# Design review: a minibinder for Spiroplasma tRNA(adenine(34)) deaminase

Target deaminase: MNNKEEIFQKLYSLVRNAAKKDSVPIAAIVSNKKGEIIGIGQNKTNKNIVTSHAEIYAINQACKKIKASKLQDCTIWITVEPCMMCLGAIINAGIKKINYYLENEKFGFVKSNHTFDLSKMTIHKINDNKEKNDLKNIMQGFFLKLR

Starting 70-residue binder: QSPGEVARALRQLRRDMRRIIRRLRRNGESRSTIRWALSFMLEEFLQEVDASPARLAAIDREMWAFIARQ

A model of the two together, with the target as the first chain:
Amino acid sequence: MNNKEEIFQKLYSLVRNAAKKDSVPIAAIVSNKKGEIIGIGQNKTNKNIVTSHAEIYAINQACKKIKASKLQDCTIWITVEPCMMCLGAIINAGIKKINYYLENEKFGFVKSNHTFDLSKMTIHKINDNKEKNDLKNIMQGFFLKLR
Amino acid sequence: QSPGEVARALRQLRRDMRRIIRRLRRNGESRSTIRWALSFMLEEFLQEVDASPARLAAIDREMWAFIARQ
């Protein structure tokens, strides 16, 4: 299994687990220069914390693992387009590479950002239809379960 | 889809959203996560309903105002 496939399989596992625990199925991963996973995060429902986004957990875990507050040369992989709060955290961590799968026009940074200069960043919306559909199916199943 | 069918689907979306809000709040989801989830539901609805661009824009504005109040 190649690096991208391994990362997606982990993201998929994380969102399935979140959905099983009745948590909105959002997940994030930080990988290092070698492509190794050094931080993971998933949405959690048992905390009243406004900053409890998957991206924040993944960034904090990665920093703890490498014992540093800078994640240059790292990549963050997120099941959904990050919001402005999480974009700020990614930038503050020094992460230059962002990969995300599902768009969110209302809460995502793409239309909301008028302040951060992103010209030195590599930002990819991943357009693999199978992967995107797998994540959408988890999300749709989650909402169907709660209806 | 006829205008009546779109109106019925929109009423069902509102009912579904209210139910989901109650469930997510009971489970301890943050306000931002709840509003994100509702925005996902709205985007899926707008992609599936067969209506004029003007009608879609009106639905988007109305439902976004509802979501923003949550």
């Amino acid at each position: 299994m190649n690096n991208k496939e391994e990362i997606f399989q982990k993201l998929y596992s994380l969102v399935r687990n979140a959905a099983k625990k009745d948590s909105v199925p959002i997940a994030a991963i930080v990988s290092n220069k070698k492509g190794e996973i050094i931080g993971i995060g998933q949405n959690k429902t048992n905390k009243n914390i406004v900053t409890s986004h998957a991206e924040i957990y993944a960034i904090n875990q990665a920093c703890k693992k490498i014992k540093a507050s800078k994640l240059q040369d790292c990549t963050i992989w997120i099941t959904v387009e990050p919001c402005m709060m999480c974009l700020g955290a990614i930038i503050n961590a020094g992460i230059k590479k962002i990969n995300y799968y599902l768009e969110n026009e209302k809460f995502g940074f793409v239309k909301s950002n008028h302040t951060f200069d992103l010209s030195k960043m590599t930002i990819h919306k991943i357009n693999d239809n199978k992967e995107k559909n797998d994540l959408k199916n988890i999300m749709q199943g989650f909402f169907l379960k709660l209806r | 889809q006829s205008p009546g069918e779109v109106a019925r689907a929109l009423r069902q979306l509102r009912r579904d959203m209210r139910r989901i809000i109650r469930r997510l709040r009971r489970n301890g989801e943050s306000r931002s996560t709840i509003r994100w989830a509702l925005s996902f539901m709205l985007e899926e609805f707008l992609q599936e309903v067969d209506a004029s661009p003007a009608r879609l824009a009106a639905i988007d504005r109305e439902m976004w105002a509802f979501i923003a109040r949550q």

The site combines a target helix bearing Met139, Phe143 and Leu146 with target loops around Val24, His53, Lys106 and Phe107. The binder has three helices, and the second makes most of the contacts. Target residues are labelled as such throughout; all others belong to the binder.

All structures and binding outcomes here are computed, not measured. Each candidate is built on the working design, the best so far, and compared with it.

## 1. Trp36 to Phe, Leu38 to Phe

Substituting Phe for both Trp36 and Leu38 is predicted to enhance affinity. The smaller ring at 36 keeps target Ile26, Val80, Asn104 and Met139 but gives up target Val24 and Phe107. Position 38 makes no stable contact before or after. Neither mutation can be credited alone, and both enter the working design.

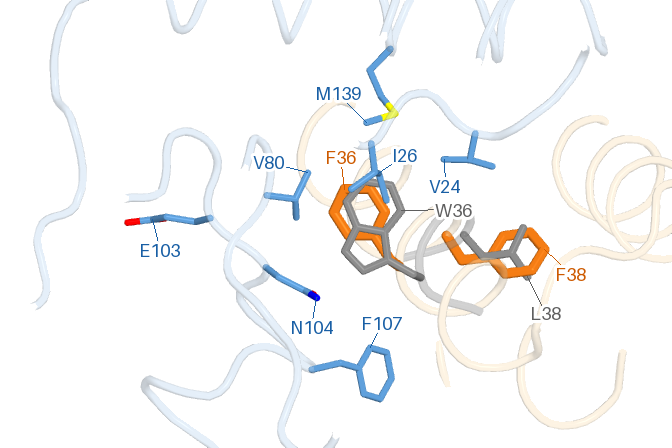
Trp36 to Phe and Leu38 to Phe, with old side chains gray, new ones orange, and target residues including Ile26, Val80 and Met139 blue. Each close-up shows one of several predicted models, with close polar atoms joined by dashes; the description keeps to bonds found in a majority of the models.

## 2. Phe36 to Asn, Trp64 to Leu

If Phe36 to Asn with Trp64 to Leu is tested, it is expected to come out about level with the working design. Asn36 trades largely hydrophobic packing for a backbone hydrogen bond to target Asn104 and contact with target Phe107. Leu64 keeps the tryptophan's partners. New polar contacts elsewhere may compensate, but neither mutation is kept.

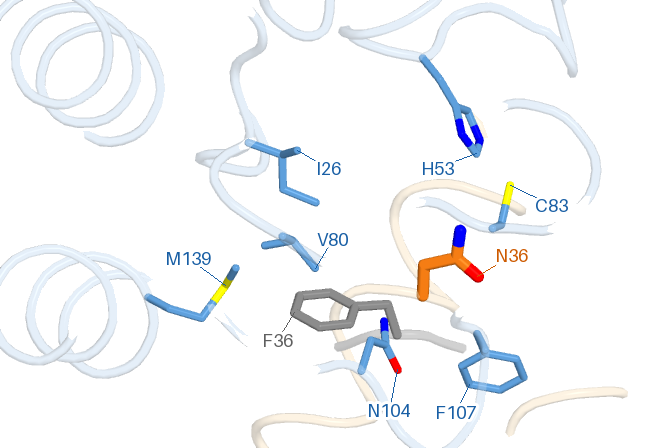
Phe36 to Asn, with target Val80, Asn104 and Phe107.

## 3. Met41 to Glu, Gln47 to Glu, Trp64 to Arg

Predicted binding strength with Met41 to Glu, Gln47 to Glu and Trp64 to Arg is higher than for the working design. Glu41 still lies against target Phe143 and adds a salt bridge to target Arg147, while Glu47 pairs with target Lys136. These pairs plausibly outweigh placing Arg64 near the like charge of target Lys106. All three are carried forward.

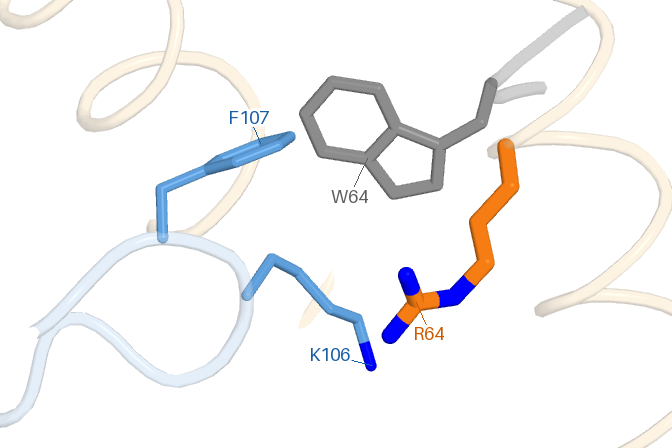
Trp64 to Arg, with target Lys106 and Phe107.

## 4. Leu24 to Thr, Ser32 to Arg, Ser39 to Gln

Leu24 to Thr, Ser32 to Arg and Ser39 to Gln are evaluated together, and the result is a far looser binder in prediction. No reliable binding mode emerges. The serines normally hydrogen-bond to target His53 and the backbone of target Glu105 and Lys106, where longer side chains may not fit.

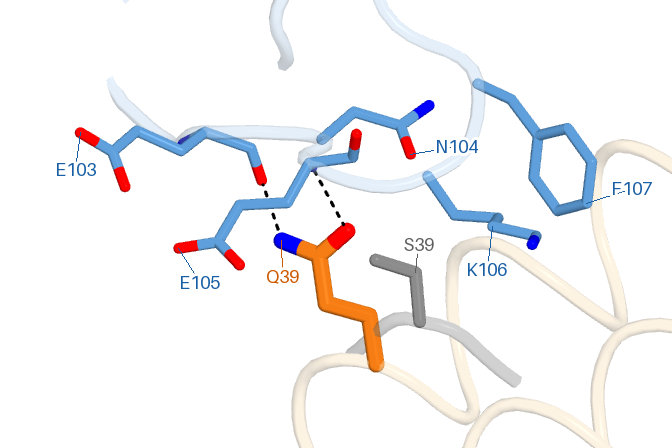
Ser39 to Gln, with target residues Glu103 through Phe107.

## 5. Arg23 to Trp, Phe38 to Asp, Glu44 to Asn

The binder is modified through Arg23 to Trp, Phe38 to Asp and Glu44 to Asn, and its computed affinity falls sharply. Its placement is uncertain. In the working design, Arg23 bonds to the backbone of target Leu146, Phe38 now touches target Phe107, and Glu44 engages target Lys136 and Gln140. Losing any of these could matter.

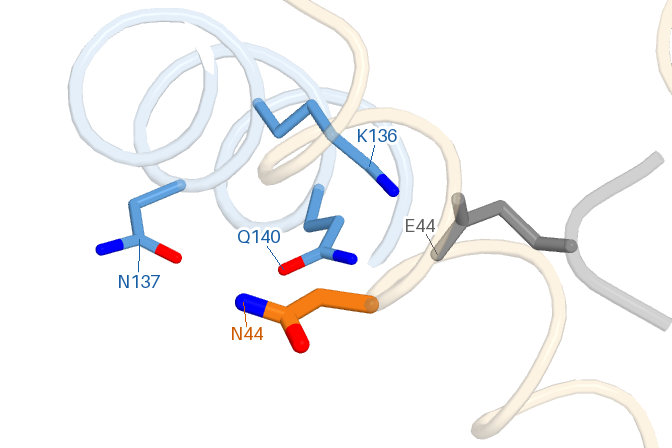
Glu44 to Asn, overlaid on the working design's pose, with target Lys136 and Gln140.

## 6. Asp16 to Trp, Phe40 to Tyr, Glu41 to Trp

The substitutions Asp16 to Trp, Phe40 to Tyr and Glu41 to Trp greatly reduce predicted affinity. The complex is not convincingly modelled. Possible causes are the removal of both acids beside target Arg147 and the added hydroxyl where Phe40 meets target Met139 and Phe143.

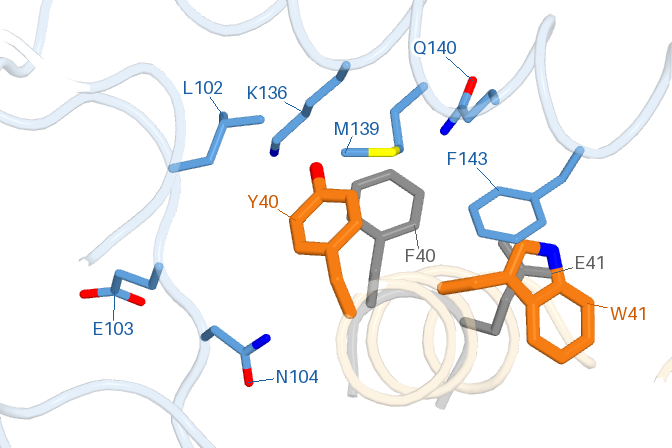
Phe40 to Tyr and Glu41 to Trp, with target Met139, Gln140 and Phe143.

## 7. Glu29 to Leu, Ser30 to Thr, Arg35 to His

A candidate with Glu29 to Leu, Ser30 to Thr and Arg35 to His is expected to finish far behind the working design. Thr30 keeps the bond to target His53, and His35 stays against target Phe107. Leu29, in the binder's loop, loses the hydrogen bonds to target Asn43 and the target Val24 backbone, a likely cost of its nonpolar side chain.

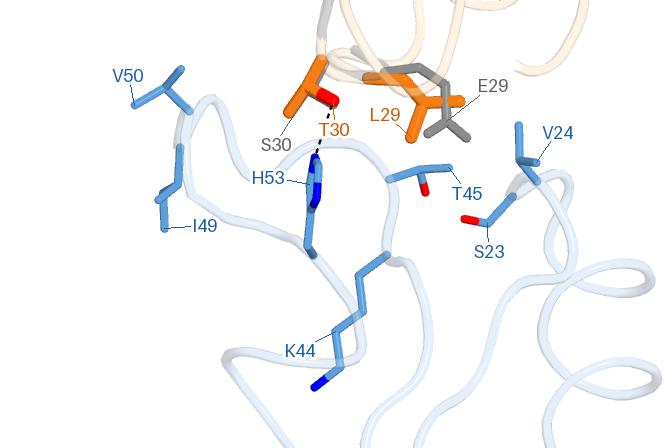
Glu29 to Leu and Ser30 to Thr, with target Val24, Thr45 and His53.

## 8. Ile20 to Tyr, Arg35 to Val, Phe40 to Ser

Modelled binding strength with Ile20 to Tyr, Arg35 to Val and Phe40 to Ser is much lower. The binder finds no dependable position. Ile20 and Phe40 both normally touch target Phe143, so enlarging one and shrinking the other may disrupt that hydrophobic patch.

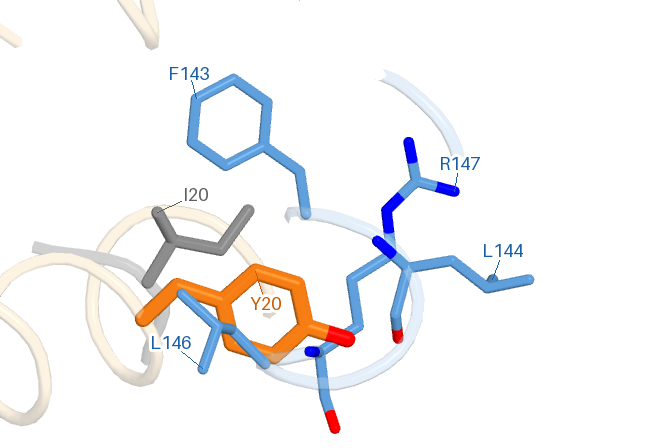
Ile20 to Tyr, overlaid on the working design's pose, with target Phe143, Leu146 and Arg147.

## 9. Ile20 to Leu, Glu29 to Met, Arg64 to Lys

Changing Ile20 to Leu, Glu29 to Met and Arg64 to Lys badly hurts predicted binding. There is no trustworthy complex to inspect. Two mutations are conservative, which casts suspicion on Met29, a poor substitute for glutamate in hydrogen bonds, although shape at position 20 may also matter.

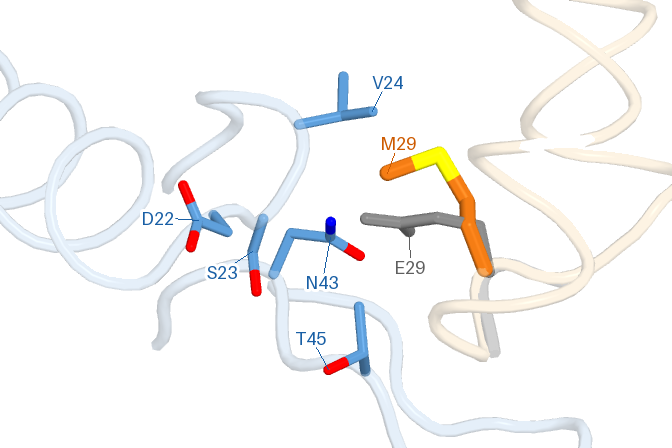
Glu29 to Met, overlaid on the working design's pose, with target Val24, Asn43 and Thr45.

## 10. Arg25 to Ala, Glu44 to Gln, Ala68 to Glu

Arg25 to Ala, Glu44 to Gln and Ala68 to Glu are evaluated together, and the result is predicted to bind more tightly. Gln44 keeps the hydrogen bond to target Gln140 but loses the salt bridge to target Lys136, and positions 25 and 68 have no lasting target contact. Elsewhere, Thr33 gains a bond to target His53 and Phe38 reaches target Lys106. The mutated residues' own contacts do not explain the gain. All three join the working design.

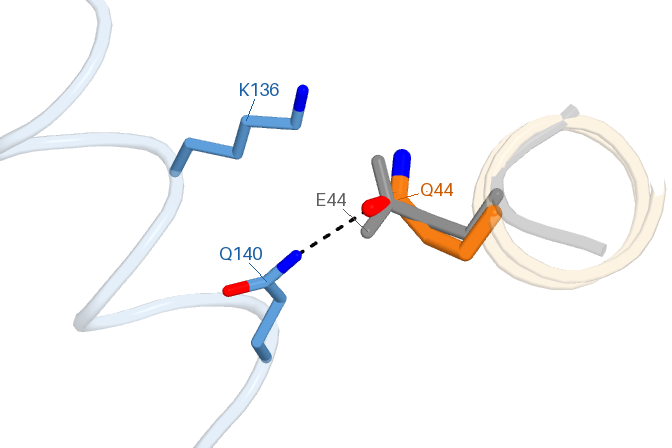
Glu44 to Gln, with target Lys136 and Gln140.

## 11. Leu24 to Met, Glu29 to Leu, Glu47 to Phe

With Leu24 to Met, Glu29 to Leu and Glu47 to Phe, computed affinity drops steeply. The binding mode is unresolved. Nonpolar replacements cannot supply Glu29's hydrogen bonds or Glu47's salt bridge to target Lys136, which may account for the drop.

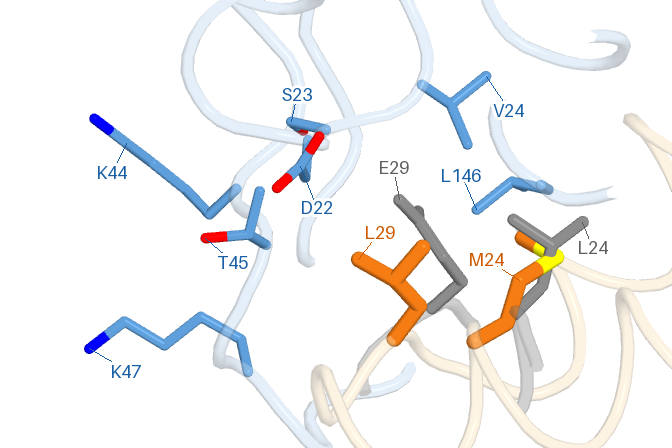
Glu29 to Leu and Leu24 to Met, with target Val24, Thr45 and Leu146.

## 12. Leu24 to Lys, Phe36 to Leu, Glu41 to Leu

The substitutions Leu24 to Lys, Phe36 to Leu and Glu41 to Leu strongly reduce predicted affinity. The binder cannot be placed with confidence. Lys24 would bring a charge against hydrophobic target Val24 and Leu146, and Leu41 would forfeit the salt bridge to target Arg147.

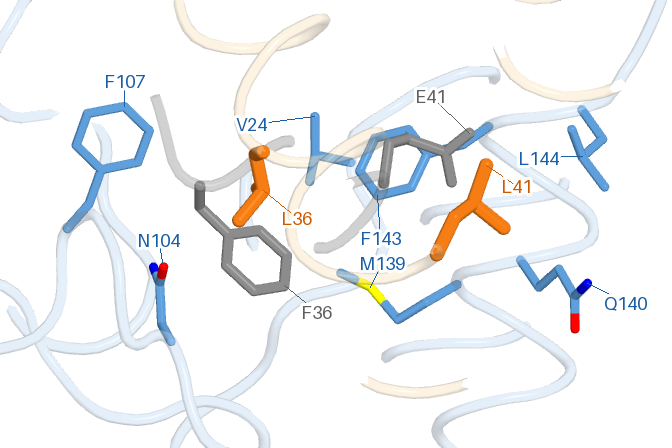
Phe36 to Leu and Glu41 to Leu, with target Val24, Met139 and Phe143.

## 13. Arg26 to Glu, Ser32 to Leu, Phe36 to His

If tested, Arg26 to Glu, Ser32 to Leu and Phe36 to His together are expected to trail the working design by a wide margin. Position 26 loses its backbone bond to target Lys47. Leu32 touches target His53 without hydrogen bonding, and His36 leaves target Val24, Ile26 and Met139 for other partners. Asn27 and Gly28 also lose backbone bonds, suggesting a less well seated binder loop.

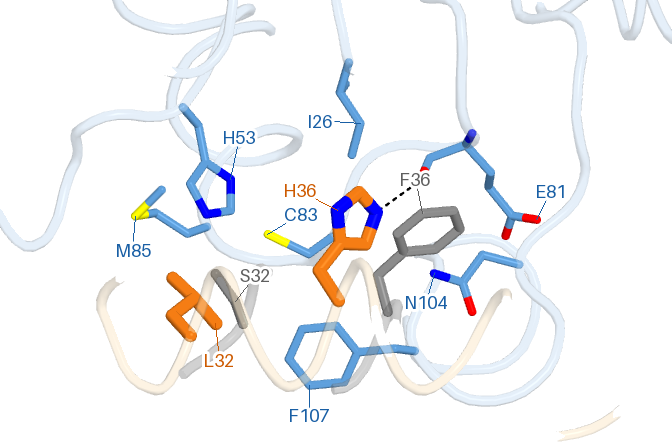
Phe36 to His and Ser32 to Leu, with target His53, Glu81 and Cys83.

## 14. Asp16 to Gln, Thr33 to Leu, Gln44 to Tyr

Computed binding strength with Asp16 to Gln, Thr33 to Leu and Gln44 to Tyr is far lower. No clear bound arrangement appears. Leucine cannot reproduce Thr33's hydrogen bond to target His53, and tyrosine may be too bulky beside target Gln140.

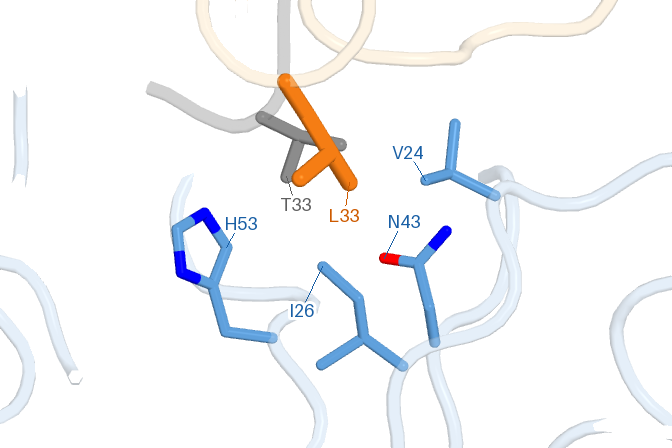
Thr33 to Leu, with target Val24, Asn43 and His53.

## 15. Phe38 to Leu, Asp60 to Ser

Changing Phe38 to Leu and Asp60 to Ser is predicted to hurt binding severely. Position 38 lets go of target Lys106 and Phe107, and position 60 loses its salt bridge to that lysine. Ile20 also loses its packing, so a weaker hold on this target loop may shift the whole binder.

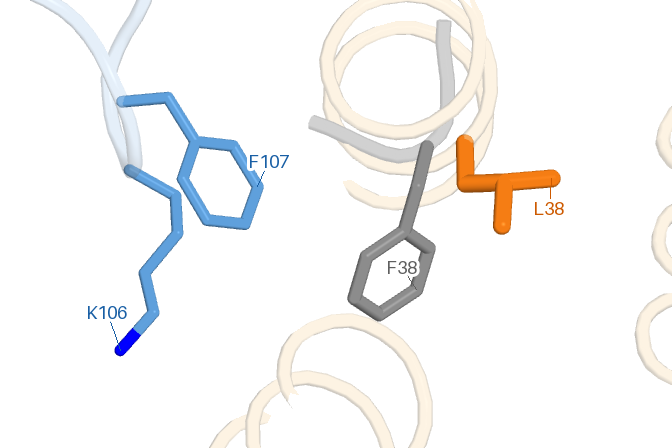
Phe38 to Leu, with target Lys106 and Phe107.

## 16. Glu29 to Asp, Ala37 to Phe, Leu42 to Met

Under evaluation are Glu29 to Asp, Ala37 to Phe and Leu42 to Met, which give much looser modelled binding. The shorter Asp29 keeps target Asn43 but loses target Val24 and Thr45. Phe37 gains hydrophobic contacts, and Met42 meets target Phe143 instead of target Lys106. The added bulk may displace helix 2.

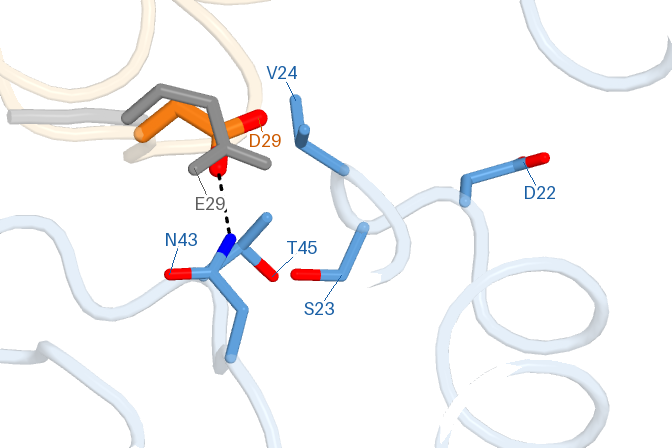
Glu29 to Asp, with target Val24, Asn43 and Thr45.

## 17. Arg23 to Gln, Ser39 to Thr, Glu43 to Gln

The binder is modified through Arg23 to Gln, Ser39 to Thr and Glu43 to Gln, and its predicted affinity falls a long way. All three new side chains only graze the target. Positions 23 and 39 lose their hydrogen bonds to its backbone, perhaps because glutamine lacks arginine's reach and threonine's methyl crowds a close fit.

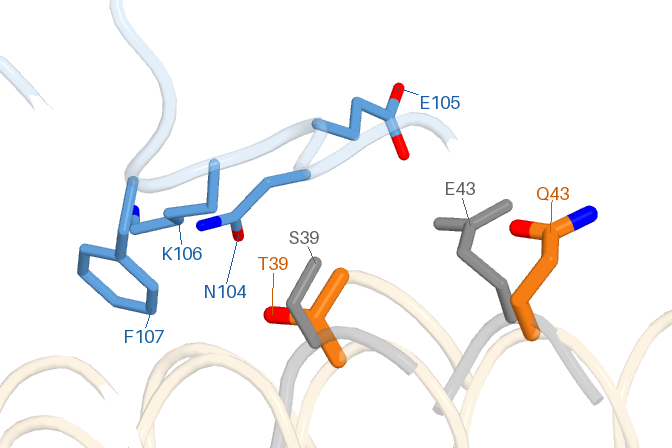
Ser39 to Thr and Glu43 to Gln, with target Glu105, Lys106 and Phe107.

## The final design and what the target wants

The best design is candidate 10, which also carries the mutations of candidates 1 and 3 and is predicted to bind far better than the start.

Final sequence: QSPGEVARALRQLRRDMRRIIRRLARNGESRSTIRFAFSFELEQFLEEVDASPARLAAIDREMRAFIERQ

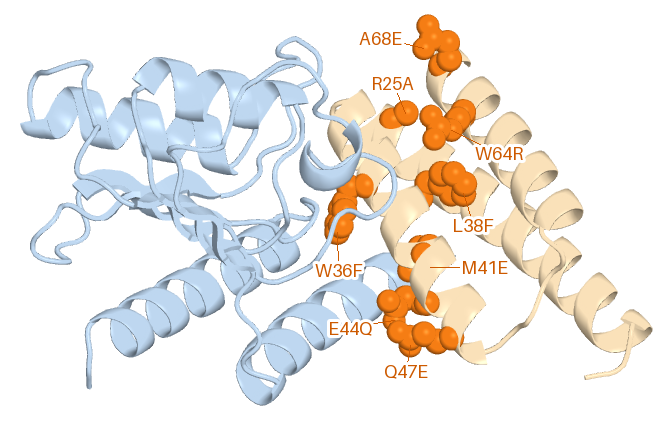
The final complex, with the target pale blue, the binder pale orange and side chains that differ from the start as orange spheres.

Because every candidate combines mutations, preferences at single positions are inferences. The predictions favor a hydrophobic center, with Ile20, Leu24, a small Ala37 and Phe40 covering target Val24, Met139, Phe143 and Leu146. Phe suits position 36, although Asn is tolerated there alongside Leu64.

Around that center, they favor acids facing the target's basic residues: Glu41 for target Arg147, Glu47 for target Lys136 and Asp60 for target Lys106, with aromatic Phe38 against the same lysine. Position 44 can be a neutral Gln. They also favor hydrogen-bonding side chains of matched length: long Arg23 and Glu29, and small Ser32, Thr33 and Ser39.

The predictions argue against replacing Glu29, since every candidate that does so fares far worse, even with Asp. They also discourage enlarging the small residues on helix 2, putting polar groups into the hydrophobic center, and removing the acids at 41, 47 and 60.